# Tuning a helical minibinder against a Streptomyces STAS domain

A serine at the start of a helix stood out in this site on a STAS domain-containing protein from Streptomyces: the starting binder both packed against it and hydrogen-bonded to it. That binder was a 64-residue miniprotein with two helices lying against the target.

Target sequence: MTVNADRCHVEVQDQHEGIRVVVMAGEFDLDNAGPLRAAMDPQAPGVHRYVVDVSEVTFADSITLTILLQATLAREVVLAGPQPPHLAQLLRLTGADRVFAHAPSVAEGRTMVVPPR

Starting binder: SSEGEEAESKEEAFKELMEALDRLAKAQKKLKKKEDEDDEEVEDIIKMIQKILKKIQKFIEELV

The predicted pose of the binder on its target:
Amino acid sequence: MTVNADRCHVEVQDQHEGIRVVVMAGEFDLDNAGPLRAAMDPQAPGVHRYVVDVSEVTFADSITLTILLQATLAREVVLAGPQPPHLAQLLRLTGADRVFAHAPSVAEGRTMVVPPR
Amino acid sequence: SSEGEEAESKEEAFKELMEALDRLAKAQKKLKKKEDEDDEEVEDIIKMIQKILKKIQKFIEELV
């Protein structure tokens, strides 16, 4: 029996009024993208907005960004919480920060108005 | 019509963006693995990453 410690954690919380909260924690890269991809399924029934808490992300690469951006094709995506420096830098360097909505907290991300793109 | 051409252009830009992001992820993985080793290879990977980032920025501009 092999006990593997995941370097990342993804939690799906409350889906009230078509809002799914996705909590990301830890390191996300090519090797462990599966849980985030499952949580951010663009075809998830009944979801019109993802509120993604990024405050506990310790590392993210562009596969992480790919998954989040693919959700924007079909759904509103709000990045919530303080952004760790390297995630903020990845978003700024790619320009992808202009594709997502941003909120200082999950609570505000649930209630904010997201303008149509 | 211009509406059809704009939607088709955004769809193409998104596909190119996804391909560029995939290449960036692979380059980032190489960089992470090699940080403890050869400075020359690290420099080459960084240059490749900078080129990919410029392409990604261009594709993002077409989407926003």

All structures and outcomes here were computed, so each verdict reflects a predicted interface rather than an experiment. Each mutant was built on the incumbent, meaning the best design so far, and compared with it.

## 1. L24A/Q57K

This pair of swaps was a predicted loss. In the starting binder, L24 on helix 1 rested against target S62, while Q57 on helix 2 touched target L93 and T94 and hydrogen-bonded to the L93 backbone. The mutant could not be placed reliably. Either the shorter side chain at 24 or the loss of the amide at 57 could have been responsible.

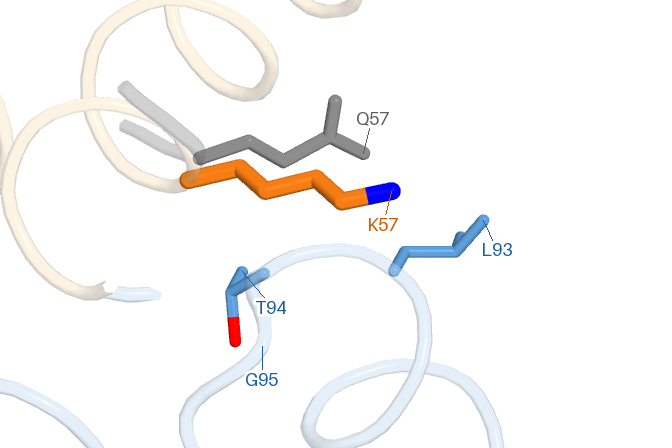
Q57K beside target L93, T94 and G95, with the old side chain in gray, the new one in orange and target residues in blue. Throughout, dashed lines are the polar contacts of just the one model drawn; the discussion ignores those that don't recur across predictions.

## 2. I56S

Computed binding went up with I56S, which became the incumbent. The isoleucine on helix 2 had simply leaned on target T94. Serine kept that contact and added a hydrogen bond to the T94 backbone, suggesting that a small polar group suited this helix end. Elsewhere, binder L21 reached target T94 and binder Q57 bonded to the backbone of target R92, while binder K32 lost its salt bridge to target E27.

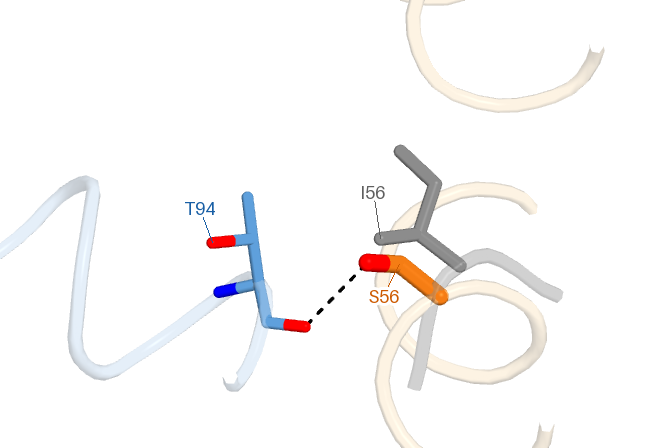
I56S next to target T94.

## 3. M18T

M18T came out far behind in the prediction. The methionine had stretched from helix 1 across target T66, L69 and Q70, and no dependable complex emerged without it. Threonine is short and branches near the backbone, so it probably could not cover the same surface.

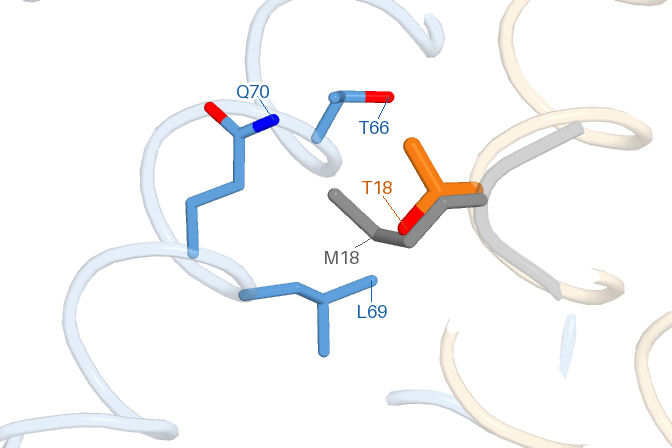
M18T with target T66, L69 and Q70.

## 4. E61D

Predicted affinity was higher with E61D, and the swap was kept. Both acids formed a salt bridge from helix 2 to target R98, but in the mutant, binder Q57 also hydrogen-bonded to that arginine. The shorter aspartate may have held R98 where both partners could reach it. On helix 1, K29 and K32 gave up their contacts with target L30 and D29, respectively.

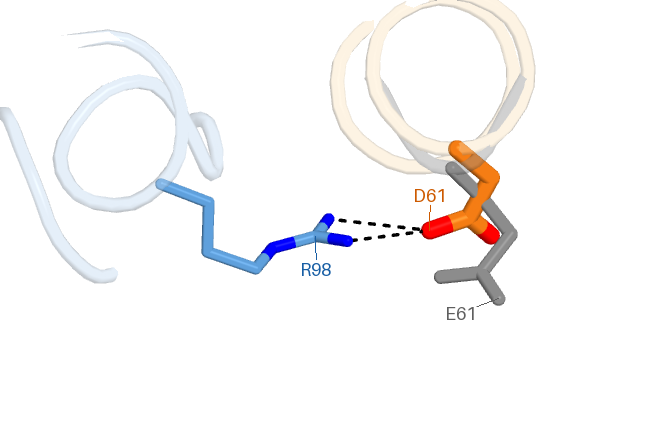
E61D and target R98.

## 5. M18H

M18H was expected to hurt badly. The incumbent's methionine lay against target T66 and L69, whereas the histidine mutant had no trustworthy placement. Histidine is larger than threonine, but its ring is rigid and polar. Together, the two swaps suggested a need for a flexible, greasy side chain here.

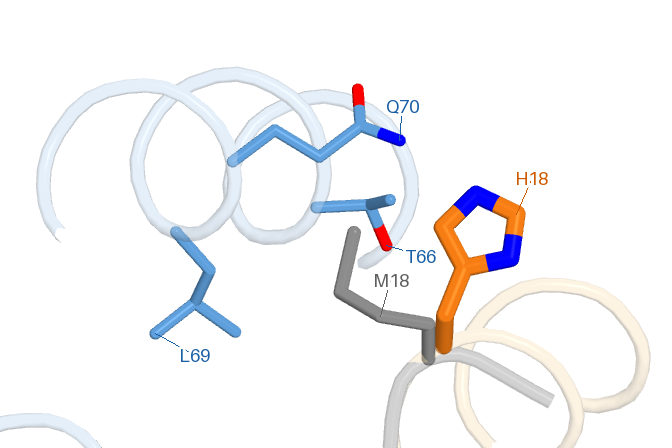
M18H facing target T66, L69 and Q70.

## 6. F14T

A large predicted loss followed F14T. The phenylalanine on helix 1 had covered target L69, Q70 and L73, and threonine reached only L73. Binder L21 also slipped off target L65, although binder V64 picked up target V99. The broad ring likely buried the target's leucines in a way that a small polar residue could not.

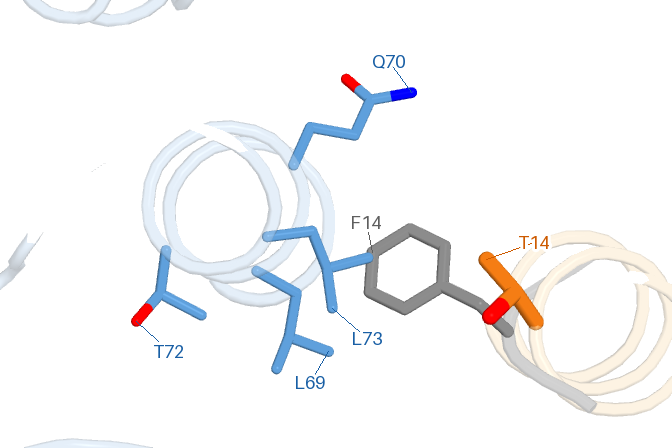
F14T near target L69, Q70, T72 and L73.

## 7. A25S

Computed binding went down with A25S. Like alanine, serine at this helix 1 position touched target I63 and made a backbone hydrogen bond with target S62. The difference appeared a turn away, where binder L21 lost its packing against target L65, T66 and T94. The added hydroxyl may have nudged a closely fitted helix out of place.

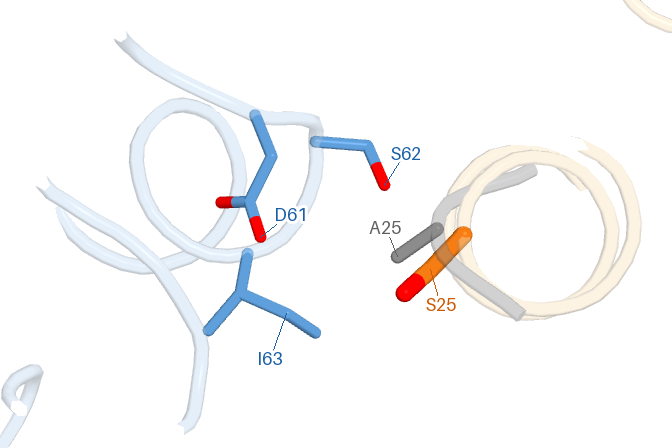
A25S alongside target D61, S62 and I63.

## 8. I60V

The I60V mutant came out ahead in the prediction and took over as the incumbent. On helix 2, isoleucine had contacted target G95, A96, R98 and V99, and valine kept all but A96. Binder F14 also lost target Q70, binder L21 lost target L65, and a backbone hydrogen bond between binder Q57 and target T94 disappeared. A smaller side chain may have sat more comfortably, but the contacts alone did not explain the gain.

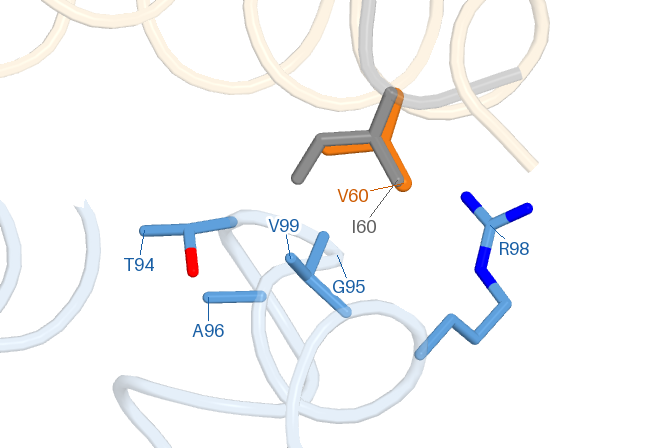
I60V among target T94, G95, A96, R98 and V99.

## 9. D22K/L53Q

Predicted affinity was much lower for D22K/L53Q. On helix 1, D22 had only grazed target I63 and T66, while L53 on helix 2 sat against target L93 and T94. The mutant found no convincing binding position. Losing the leucine looked the likelier cause, although this pair could not separate it from the charge reversal.

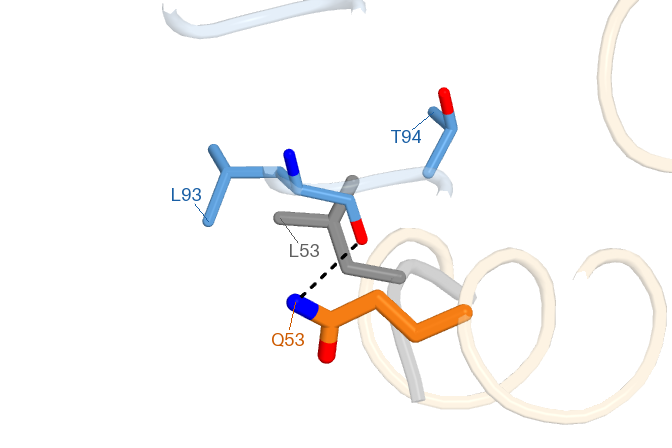
L53Q beside target L93 and T94.

## 10. Q57W/L63E

Together, Q57W/L63E sent computed binding sharply down. Binder Q57 had packed against target T94 and hydrogen-bonded to target R98 and the backbones of R92 and L93. Binder L63, at the end of helix 2, had a backbone hydrogen bond with target R117. The mutant's placement was uncertain. Tryptophan cannot both donate and accept through its side chain as glutamine does, but the new charge at 63 may also have contributed.

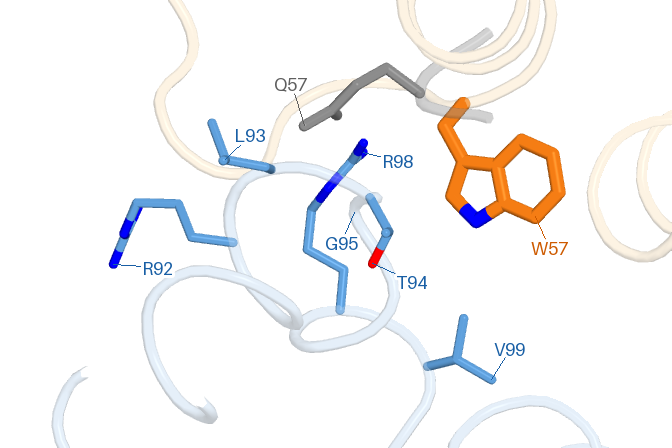
Q57W laid onto the earlier design's pose, with target R92, L93, T94, G95, R98 and V99.

## 11. D61F

D61F was a heavy predicted loss. The binder's aspartate had paired with target R98, and the phenylalanine mutant yielded no reliable complex. Since glutamate and aspartate had both made that salt bridge, the missing negative charge was a plausible cause, perhaps along with the ring's bulk.

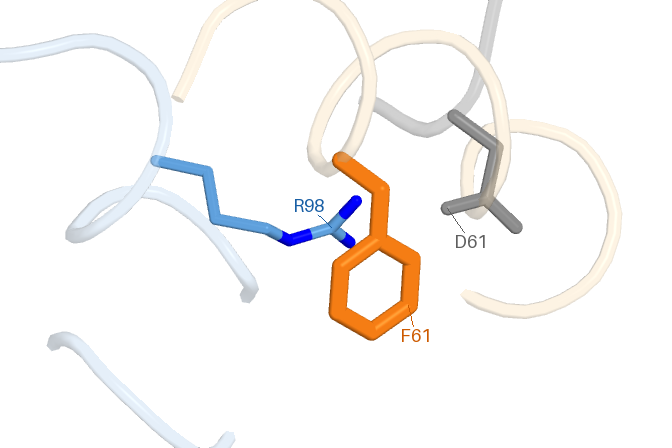
D61F overlaid on the earlier design's pose, next to target R98.

## 12. L53Q

On its own, L53Q also fell far behind in the prediction. With the leucine that packed against target L93 and T94 gone, the binder again had no well-defined position. This swap was therefore damaging without D22K, probably because it put a polar amide on a hydrophobic patch. The effect of D22K alone remained unknown.

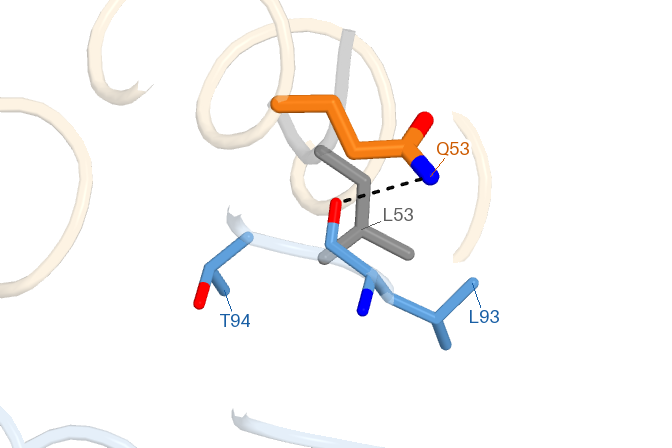
The single swap L53Q with target L93 and T94.

## 13. A20T/Q28E

A20T/Q28E was expected to help, and both helix 1 swaps were carried forward. Binder position 20 made no lasting target contact as either alanine or threonine. Position 28 only brushed target D61, S62 and L90, before and after. The contacts offered no explanation, and neither swap could be credited separately.

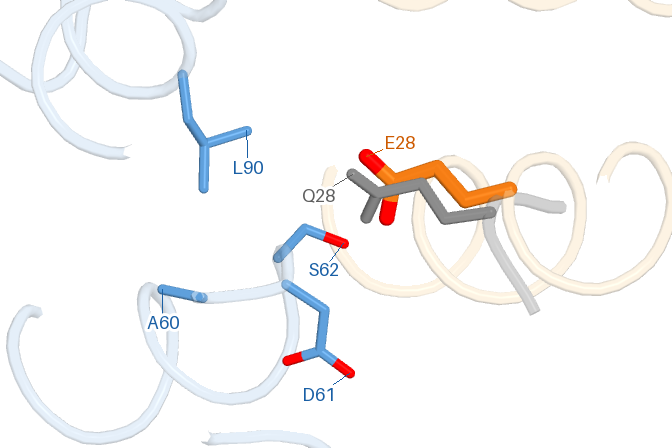
Q28E near target A60, D61, S62 and L90.

## 14. S56Q

Predicted affinity dropped steeply with S56Q. Glutamine still touched target T94 but lacked serine's hydrogen bond to its backbone. On the other helix, binder L21 lost its backbone hydrogen bond with target S62 and its packing against T66 and T94. Polarity alone was apparently not enough, and the longer side chain may have pushed the surfaces apart.

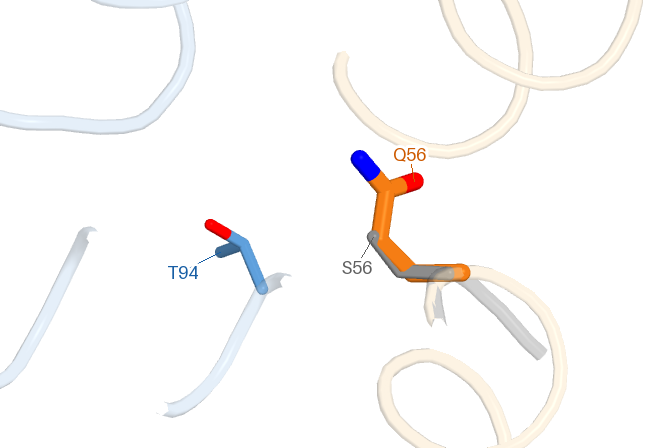
S56Q against target T94.

## 15. K26I

K26I left computed binding essentially unchanged, so the incumbent stayed. Neither lysine nor isoleucine at this helix 1 position engaged the target consistently, which probably explained why such different chemistry was tolerated.

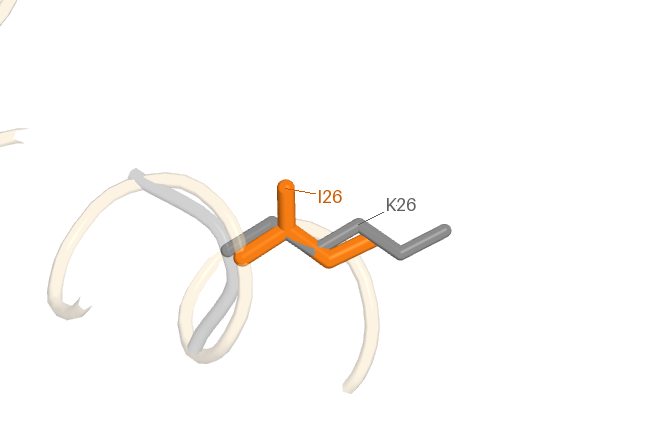
K26I, with no target residue close enough to be drawn.

## 16. E28L

E28L produced a large predicted loss. The binder's glutamate had only skimmed target D61, S62 and L90, yet the leucine mutant could not be positioned with any certainty. Such light contacts did not account for the effect. With both glutamine and glutamate accommodated, this edge of the interface may have preferred a polar residue.

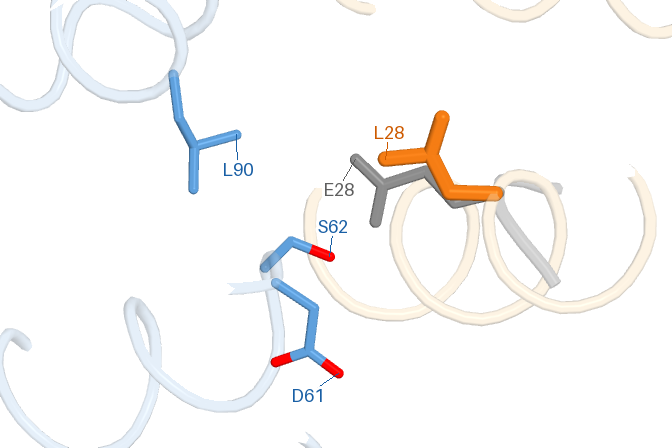
E28L placed on the earlier design's pose, near target D61, S62 and L90.

## The final design

The best design overall was mutant 13, carrying A20T/Q28E/I56S/I60V/E61D. It came out far ahead of the starting binder in the prediction, and its interface was modelled with confidence.

Final binder: SSEGEEAESKEEAFKELMETLDRLAKAEKKLKKKEDEDDEEVEDIIKMIQKILKKSQKFVDELV

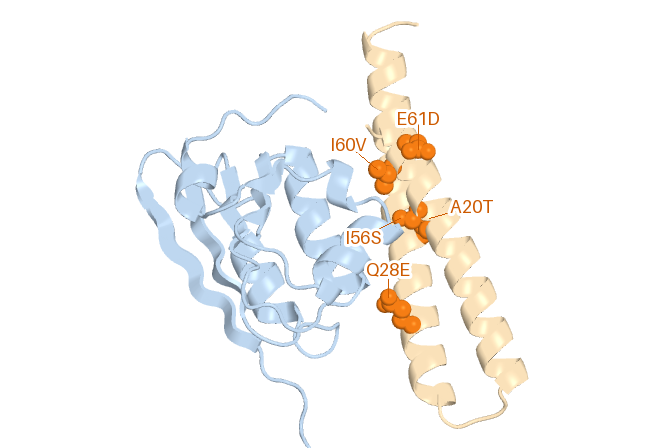
The whole final complex, with the target in pale blue, the binder in pale orange and side chains that differ from the start as orange spheres.

## What this target wants from a binder

On binder helix 1, the predictions favored hydrophobic coverage: aromatic F14 over target L69 and L73, and flexible M18 across target T66, L69 and Q70. Binder L21, L24 and a small A25 fitted around target S62 and I63, although L21 was never varied and L24 was changed only in a pair. At the rim, binder position 28 fared much better as glutamate than as leucine.

On helix 2, they favored hydrophobic L53 against target L93 and T94, and compact V60 against target G95, R98 and V99. Polar binder residues completed this face: a small S56 bonded to the target's T94 backbone, the Q57 amide reached the target's R92 and L93 backbones, and the short acid D61 joined Q57 in holding target R98.

The predictions argued against short or polar replacements at binder positions 14, 18 and 53, a hydroxyl at 25, larger side chains at 56, and an aromatic ring in place of the acid at 61. Both mutants that replaced Q57 also fell behind, though each carried a second swap.